Fitting a nanobody to the oxidase UstYa

The surface this nanobody covers on UstYa, an oxidase from Agaricineae fungi, is built from several helices and their neighboring loops. It mixes histidine, tyrosine and tryptophan rings with acidic and amide side chains that can form hydrogen bonds.

The target sequence: MTFNDTVHYGLHDVKEWESLTPPGNGWVVLEPGPRSYAVTMYHQLHCLNAMRYDLTQSKIGKIPTAAELGHAHHCYNYIRQGLQCGLDLTLDWRHDGVGGTAHVCRDWTQIRAFMEQNYRKHPMYYT

The starting nanobody: QVQLQESGGGLVQAGGSLRLSCVASGRSIYFDEMVWFRQAPGKERKFVAAIHFAFTLYAESVKGRFTISRDNAKNTVHLQMNSLKPEDTAVYYCHSHDMFTGEHYWGKGTQVTVSS

This is the structural model for those sequences.
């Protein structure tokens, strides 16, 4: 996967951000059930979208509640831990005005397909 | 923590329409999967419709007749029910699935009765 500075996932690109969430809200049911699990990658993507959303609300003068601030603090810590756990040590240097550096990534597209299949077999709201 | 309050139920003749509302309080439901369920007397609770961001899903028995929607500014989810049948008679429950905690929240329900 190439990390680059394209014009995507901006502050107001709401539909683009929302598209990162699979059916089932990032949760899966594993056999023998009925226990559900949050998939960490999707939870982190939700945290990023929540940070984007919070900024849009702040720009129109919304003052966050104590609960909203607590959720924000959780999101900062959750993403920080995910970055350290993922341990991406790719040495990134900027190509002048062209693009980013290639990173070796796990195939997250297979996980998206699994989430969609799991939701069809085990809708979360039935358990 | 969120509290859910349904409204808009009532008695209607077959072929009529009702619009259910579910108002959430305590926090924004923007990130939640919101679901309508229904329960007829003596029967198990059954899925009706779900909404999460742009994703919607309907039970086969209500496709084309019911429309789920949300108004994030009012922290509210709606169920527009058209072409109502006696089989749609049930208590309708609003449900929220919190992405952050995985917790499930339920409203107290609103009665929908469809007479033939």
């Amino acid at each position: 996967m190439t990390f680059n500075d394209t014009v995507h996932y901006g502050l107001h690109d709401v539909k683009e951000w929302e598209s990162l969430t699979p059916p089932g809200n990032g949760w899966v049911v594993l056999e023998p059930g009925p226990r559900s699990y949050a998939v960490t990658m999707y939870h982190q993507l939700h945290c990023l979208n929540a940070m984007r959303y919070d900024l849009t609300q702040s720009k129109i003068g919304k003052i966050p509640t104590a609960a909203e601030l607590g959720h924000a603090h959780h999101c900062y810590n959750y993403i920080r831990q995910g970055l350290q756990c993922g341990l991406d040590l790719t040495l990134d240097w900027r190509h002048d005005g062209v693009g980013g550096t290639a990173h070796v990534c796990r195939d997250w597209t297979q996980i998206r397909a699994f989430m969609e299949q799991n939701y069809r077999k085990h809708p979360m709201y039935y358990t | 923590q969120v509290q859910l309050q349904e409204s808009g139920g009532g008695l209607v003749q077959a072929g009529g329409s009702l619009r259910l509302s579910c108002v959430a309080s305590g926090r924004s439901i923007y990130f939640d999967e919101m679901v309508w369920f229904r329960q007829a007397p003596g029967k198990e609770r059954k899925f009706v419709a779900a909404i999460h961001f742009a994703f919607t899903l309907y039970a086969e028995s209500v496709k084309g007749r019911f429309t789920i929607s949300r108004d994030n500014a009012k922290n509210t989810v709606h169920l527009q029910m058209n072409s109502l049948k006696p089989e749609d008679t049930a208590v309708y429950y609003c449900h929220s699935h919190d992405m952050f905690t995985g917790e499930h929240y339920w409203g107290k329900g609103t009665q929908v009765t469809v007479s033939s």

All structures and outcomes here are computed predictions, with nothing measured in the lab. Residues are numbered sequentially along each chain, not by an antibody scheme, and the binder's three recognition loops are called CDR1, CDR2 and CDR3. Each round modifies the best design so far, the current lead.

Round 1 tries Y30G/H52Y. The binder's Tyr30, in CDR1, hydrogen-bonds to target Glu18 and rests on target Tyr53. Its His52, in CDR2, lies against target Thr21 and Asn25, hydrogen-bonding to the latter. The pair comes out far behind in the prediction, with no reliable binding position. Either removing one ring or enlarging the other could be responsible.

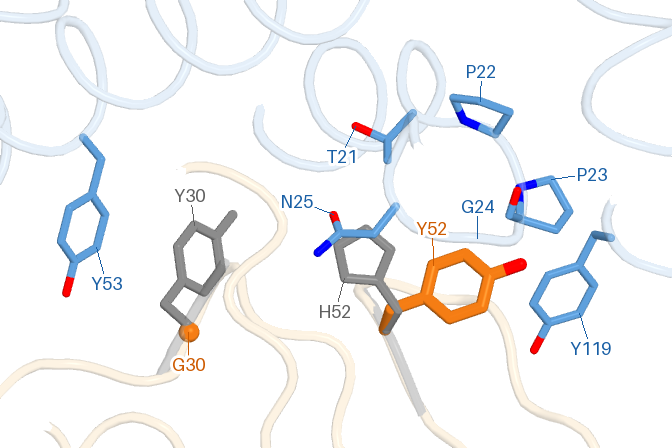
Y30G/H52Y near target Thr21, Asn25 and Tyr53, with old side chains gray, new ones orange and target residues blue. These views use one predicted model apiece and draw its polar contacts as dashes; some don't hold up in repeat predictions, and the text doesn't count them.

Round 2 makes M99L in CDR3, where the methionine touches target Asn25 and His46 and its backbone hydrogen-bonds to target Trp27. The prediction puts leucine far behind and cannot place the binder with confidence. Both side chains are hydrophobic, so the site may need methionine's flexible, unbranched shape.

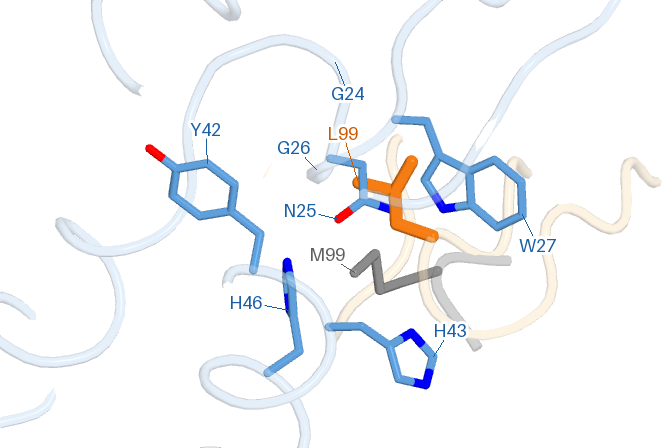
M99L beside target Asn25, Trp27 and His46.

Round 3, Y30I/D32S, replaces the tyrosine that meets target Glu18 and Tyr53, plus a CDR1 aspartate that grazes target Asn25. This variant falls far behind in the prediction, its placement uncertain. Isoleucine cannot supply tyrosine's hydrogen bond, although the serine may also contribute.

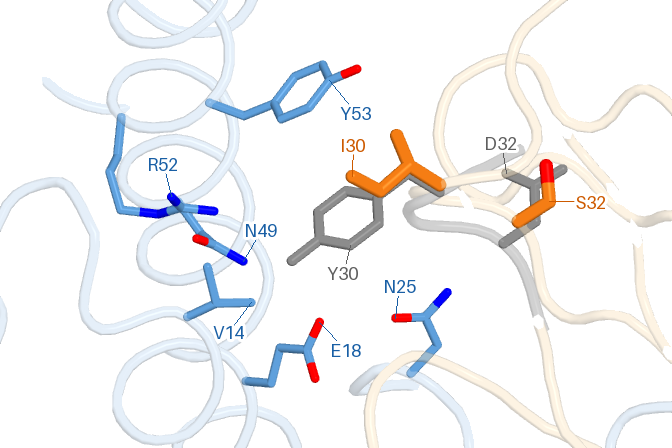
Y30I/D32S with target Glu18, Asn25 and Tyr53.

In round 4, D32P alters only that aspartate at the edge of target Asn25. It comes out behind, and no dependable arrangement is predicted. With so little direct contact to lose, the likelier cost is proline's constraint on this part of the loop.

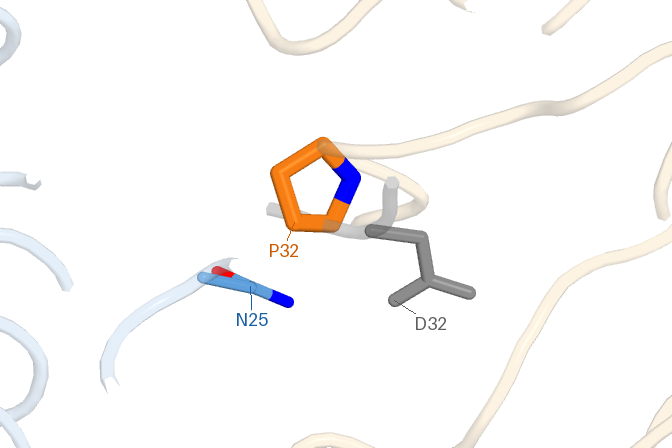
D32P next to target Asn25.

Round 5 tests F31I in CDR1, where the phenylalanine lies across Asn49, Ala50 and Tyr53 of a target helix. The predicted result is about level, so the starting design stays. Isoleucine touches target His46 and Ala50. The binder's Gly26 and Arg27 gain contacts around target Thr65, Glu68 and His71, while its Met99 loses the backbone bond. These gains and losses may cancel.

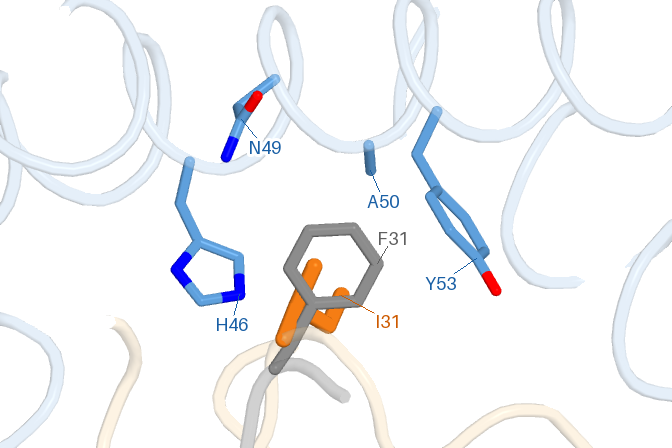
F31I among target His46, Asn49, Ala50 and Tyr53.

Round 6 replaces the same helix-facing ring through F31K. Lysine lands far behind in the prediction, without a trustworthy docking position. Since isoleucine is tolerated, the trouble is probably a charge pressed against a partly nonpolar patch.

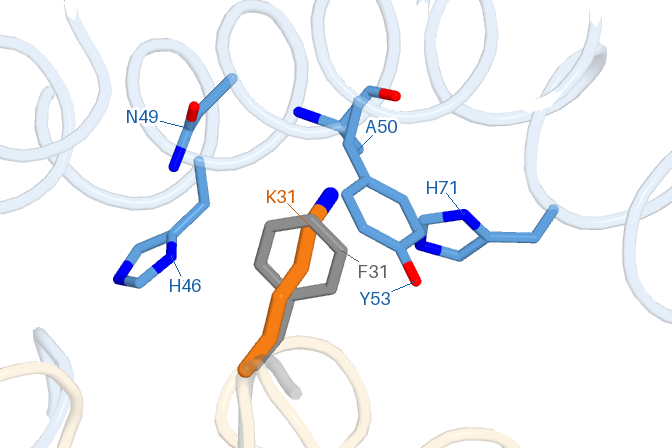
F31K near target Asn49, Ala50 and Tyr53.

Round 7, H52T, changes the histidine that meets target Thr21 and Asn25. The variant comes out behind in the prediction. Threonine only brushes Asn25, apparently too short to reproduce the ring's packing and hydrogen bond.

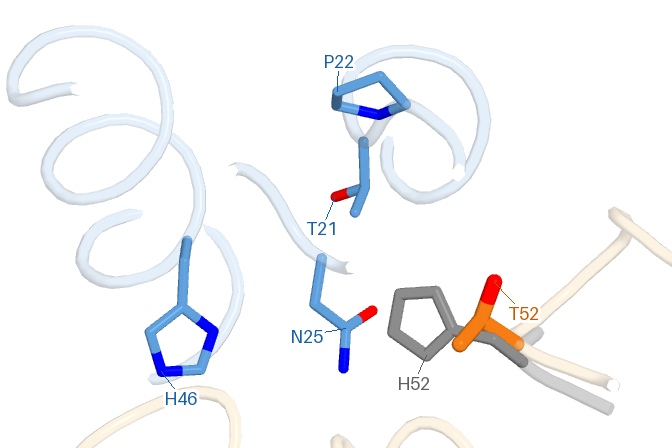
H52T beside target Thr21 and Asn25.

Round 8 applies F31P to the ring lying on target Asn49, Ala50 and Tyr53. Proline comes out ahead in the prediction, and this design becomes the current lead. The binder shifts, bringing its Pro31 against target His71. Its Tyr30 trades the hydrogen bond with target Glu18 for one with Asp54 and also meets Glu68, while its Glu33 switches from target Tyr119 to Asn25. The binder's Phe53 now covers much of the patch its Phe31 has vacated. Proline may shape CDR1 to favor this new seating.

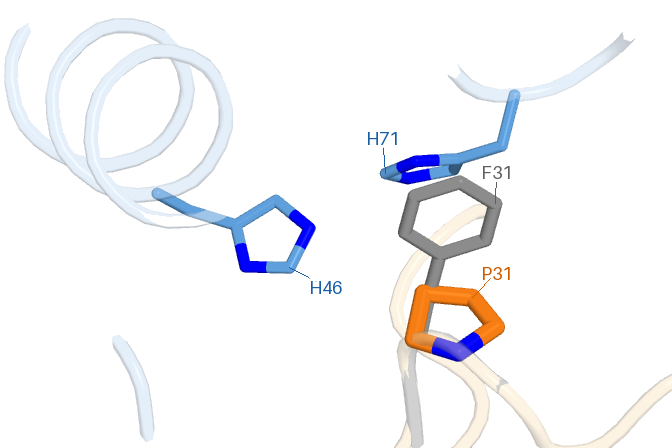
F31P with target His46 and His71.

Round 9 adds Y30K/F53G to that lead. The binder's Tyr30 engages target Tyr53, Asp54, Glu68 and His71, and its Phe53, in CDR2, sits on target His46, Ala50 and Tyr53. In the prediction, the pair trails far behind. The binder adopts a different position in which neither new residue keeps a consistent contact. At least one of the rings is probably an anchor.

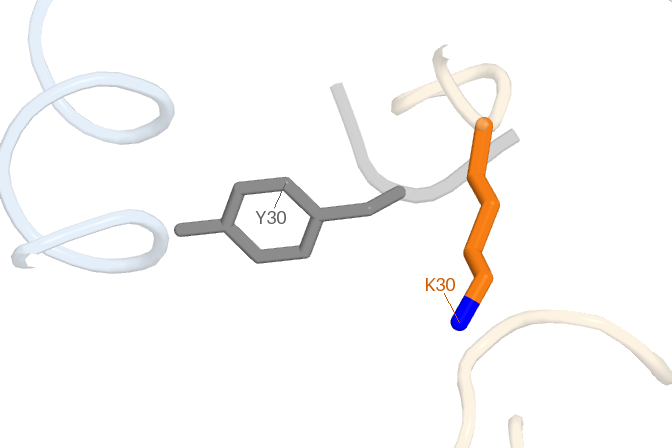
Y30K, with no target residue close enough to be drawn.

Round 10 combines Y30M/T101W, changing the same tyrosine and a CDR3 threonine that skims target Trp27 and Ser36. It comes out far behind, and the predicted placement is unreliable. Methionine lacks the ring and hydroxyl, and tryptophan may crowd the target's loops, but the effects cannot be separated.

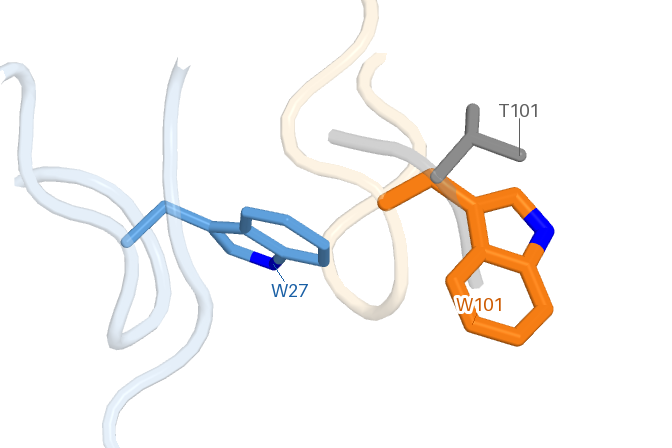
T101W next to target Trp27.

Round 11 makes F100I in CDR3, where the phenylalanine nestles against target His71 and His74. The prediction leaves it far behind, with no convincing fit. A flat aromatic face likely suits these histidines better than a shorter, branched side chain.

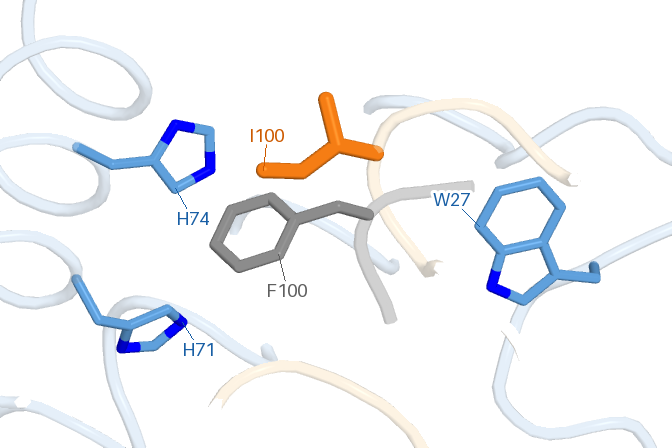
F100I with target Trp27, His71 and His74.

Round 12 tries F53Y/G102P. The phenylalanine contacts target His46, Ala50 and Tyr53, while the CDR3 glycine lightly touches target Trp27 and Ser36. The variant runs about even in the prediction and is not kept. In a shifted arrangement, the new tyrosine meets target Glu18 and Thr21 and hydrogen-bonds to Asn49, while the new proline finds no regular partner. The binder's Tyr30 and Pro31 lose contacts as its Gly26, Arg27 and Ser28 gain them, plausibly an even trade.

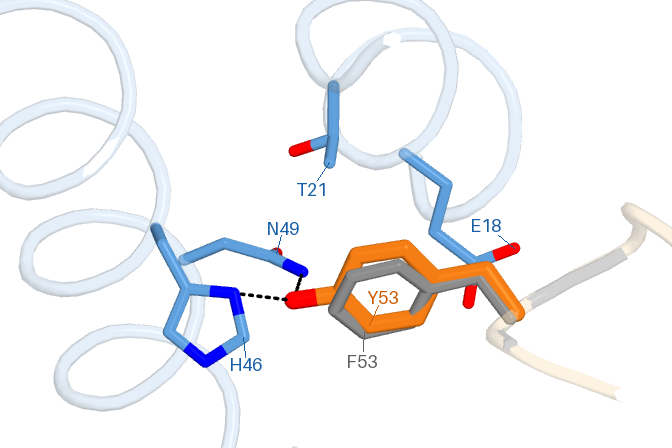
F53Y among target Glu18, Thr21, His46 and Asn49.

Round 13, E33A/H52D, changes two hydrogen-bonding binder residues: Glu33 in CDR1, paired with target Asn25, and His52, now paired with target Glu18. The design comes out behind in the prediction. The binder shifts, with alanine against target Tyr126 and aspartate bonding to the backbone of target Gly24 and Asn25. Its Tyr30 also loses the bond to target Asp54. Repulsion between the new aspartate and Glu18 could drive the move, as could the missing glutamate.

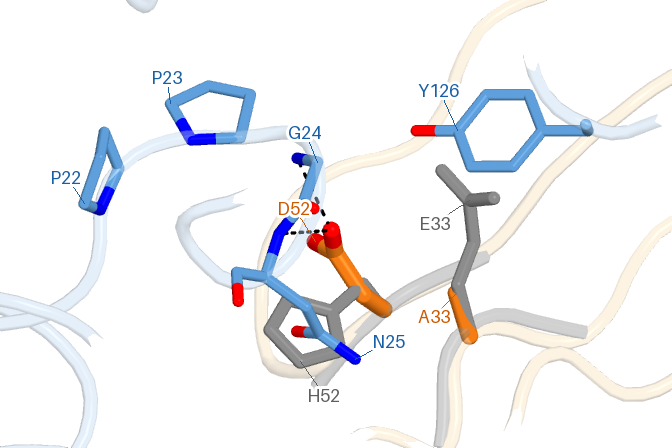
E33A/H52D near target Gly24, Asn25 and Tyr126.

Round 14 makes A54G/L57K in CDR2. The alanine rests on target Tyr53, and the leucine has no consistent contact. The prediction places the pair ahead, making it the current lead. Glycine just grazes target Val14 and Tyr53, and lysine finds no lasting partner. Next door, the binder's Phe53 gains contact with target Asn49 and a backbone hydrogen bond to Arg52, though its Asn72 loses a bond to target Glu68. Glycine may let the loop settle closer, but the gain belongs to the two changes together.

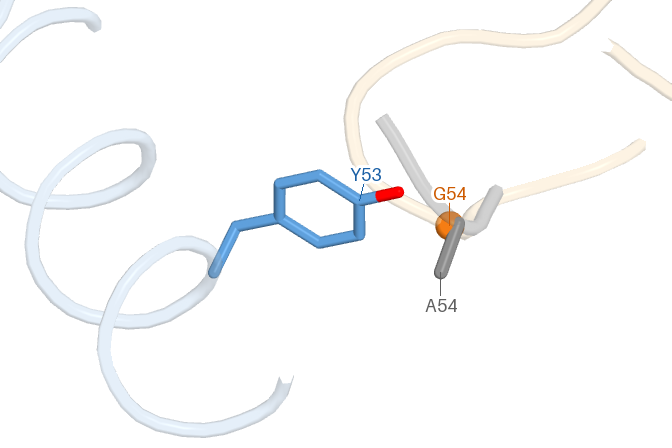
A54G beside target Tyr53.

Round 15 tests P31R, replacing the proline that touches target His71. Arginine comes out behind in the prediction. It still reaches His71, and the binder's Met99 regains its backbone bond to target Trp27. However, the binder's Tyr30 and Glu33 lose their packing against target His71 and Asn25, respectively. Proline's value may lie in how it positions its neighbors.

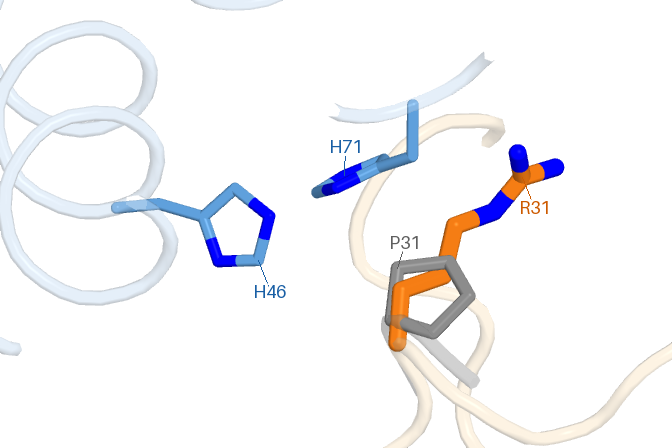
P31R with target His46 and His71.

The best design overall carries F31P/A54G/L57K. It comes out far ahead of the start in the prediction, although confidence in its modelled interface is only moderate.

Its sequence: QVQLQESGGGLVQAGGSLRLSCVASGRSIYPDEMVWFRQAPGKERKFVAAIHFGFTKYAESVKGRFTISRDNAKNTVHLQMNSLKPEDTAVYYCHSHDMFTGEHYWGKGTQVTVSS

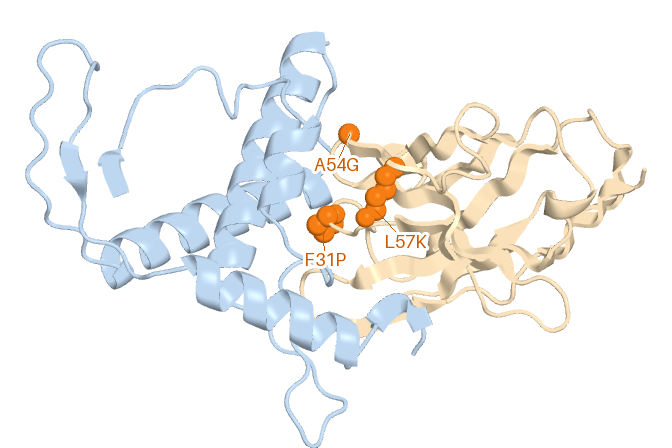
The final complex, with the target pale blue, the binder pale orange and F31P/A54G/L57K as orange spheres.

For this target, the predictions favor three aromatic binder residues against the helices. Tyr30 lies among target Tyr53, Glu68 and His71 and hydrogen-bonds to Asp54. Phe53 covers target His46, Asn49, Ala50 and Tyr53, while Phe100 meets target His71 and His74. Only the last is tested by a single change, and tyrosine at binder position 53 is tolerated within a pair. Around these rings, the modelled interface uses the binder's flexible Met99 against target Asn25 and His46, with hydrogen bonds from its His52 to target Glu18 and from its Glu33 and His97 to target Asn25. The binder's framework residues Phe37 and Trp106 rest on target Tyr125, though neither is varied.

Within the binder's loops, the predictions prefer proline at 31 and glycine at 54 together with lysine at 57. They argue against a positive charge at 31, proline at 32, a short side chain at 52, branched aliphatic replacements at 99 or 100, and combinations that remove Tyr30.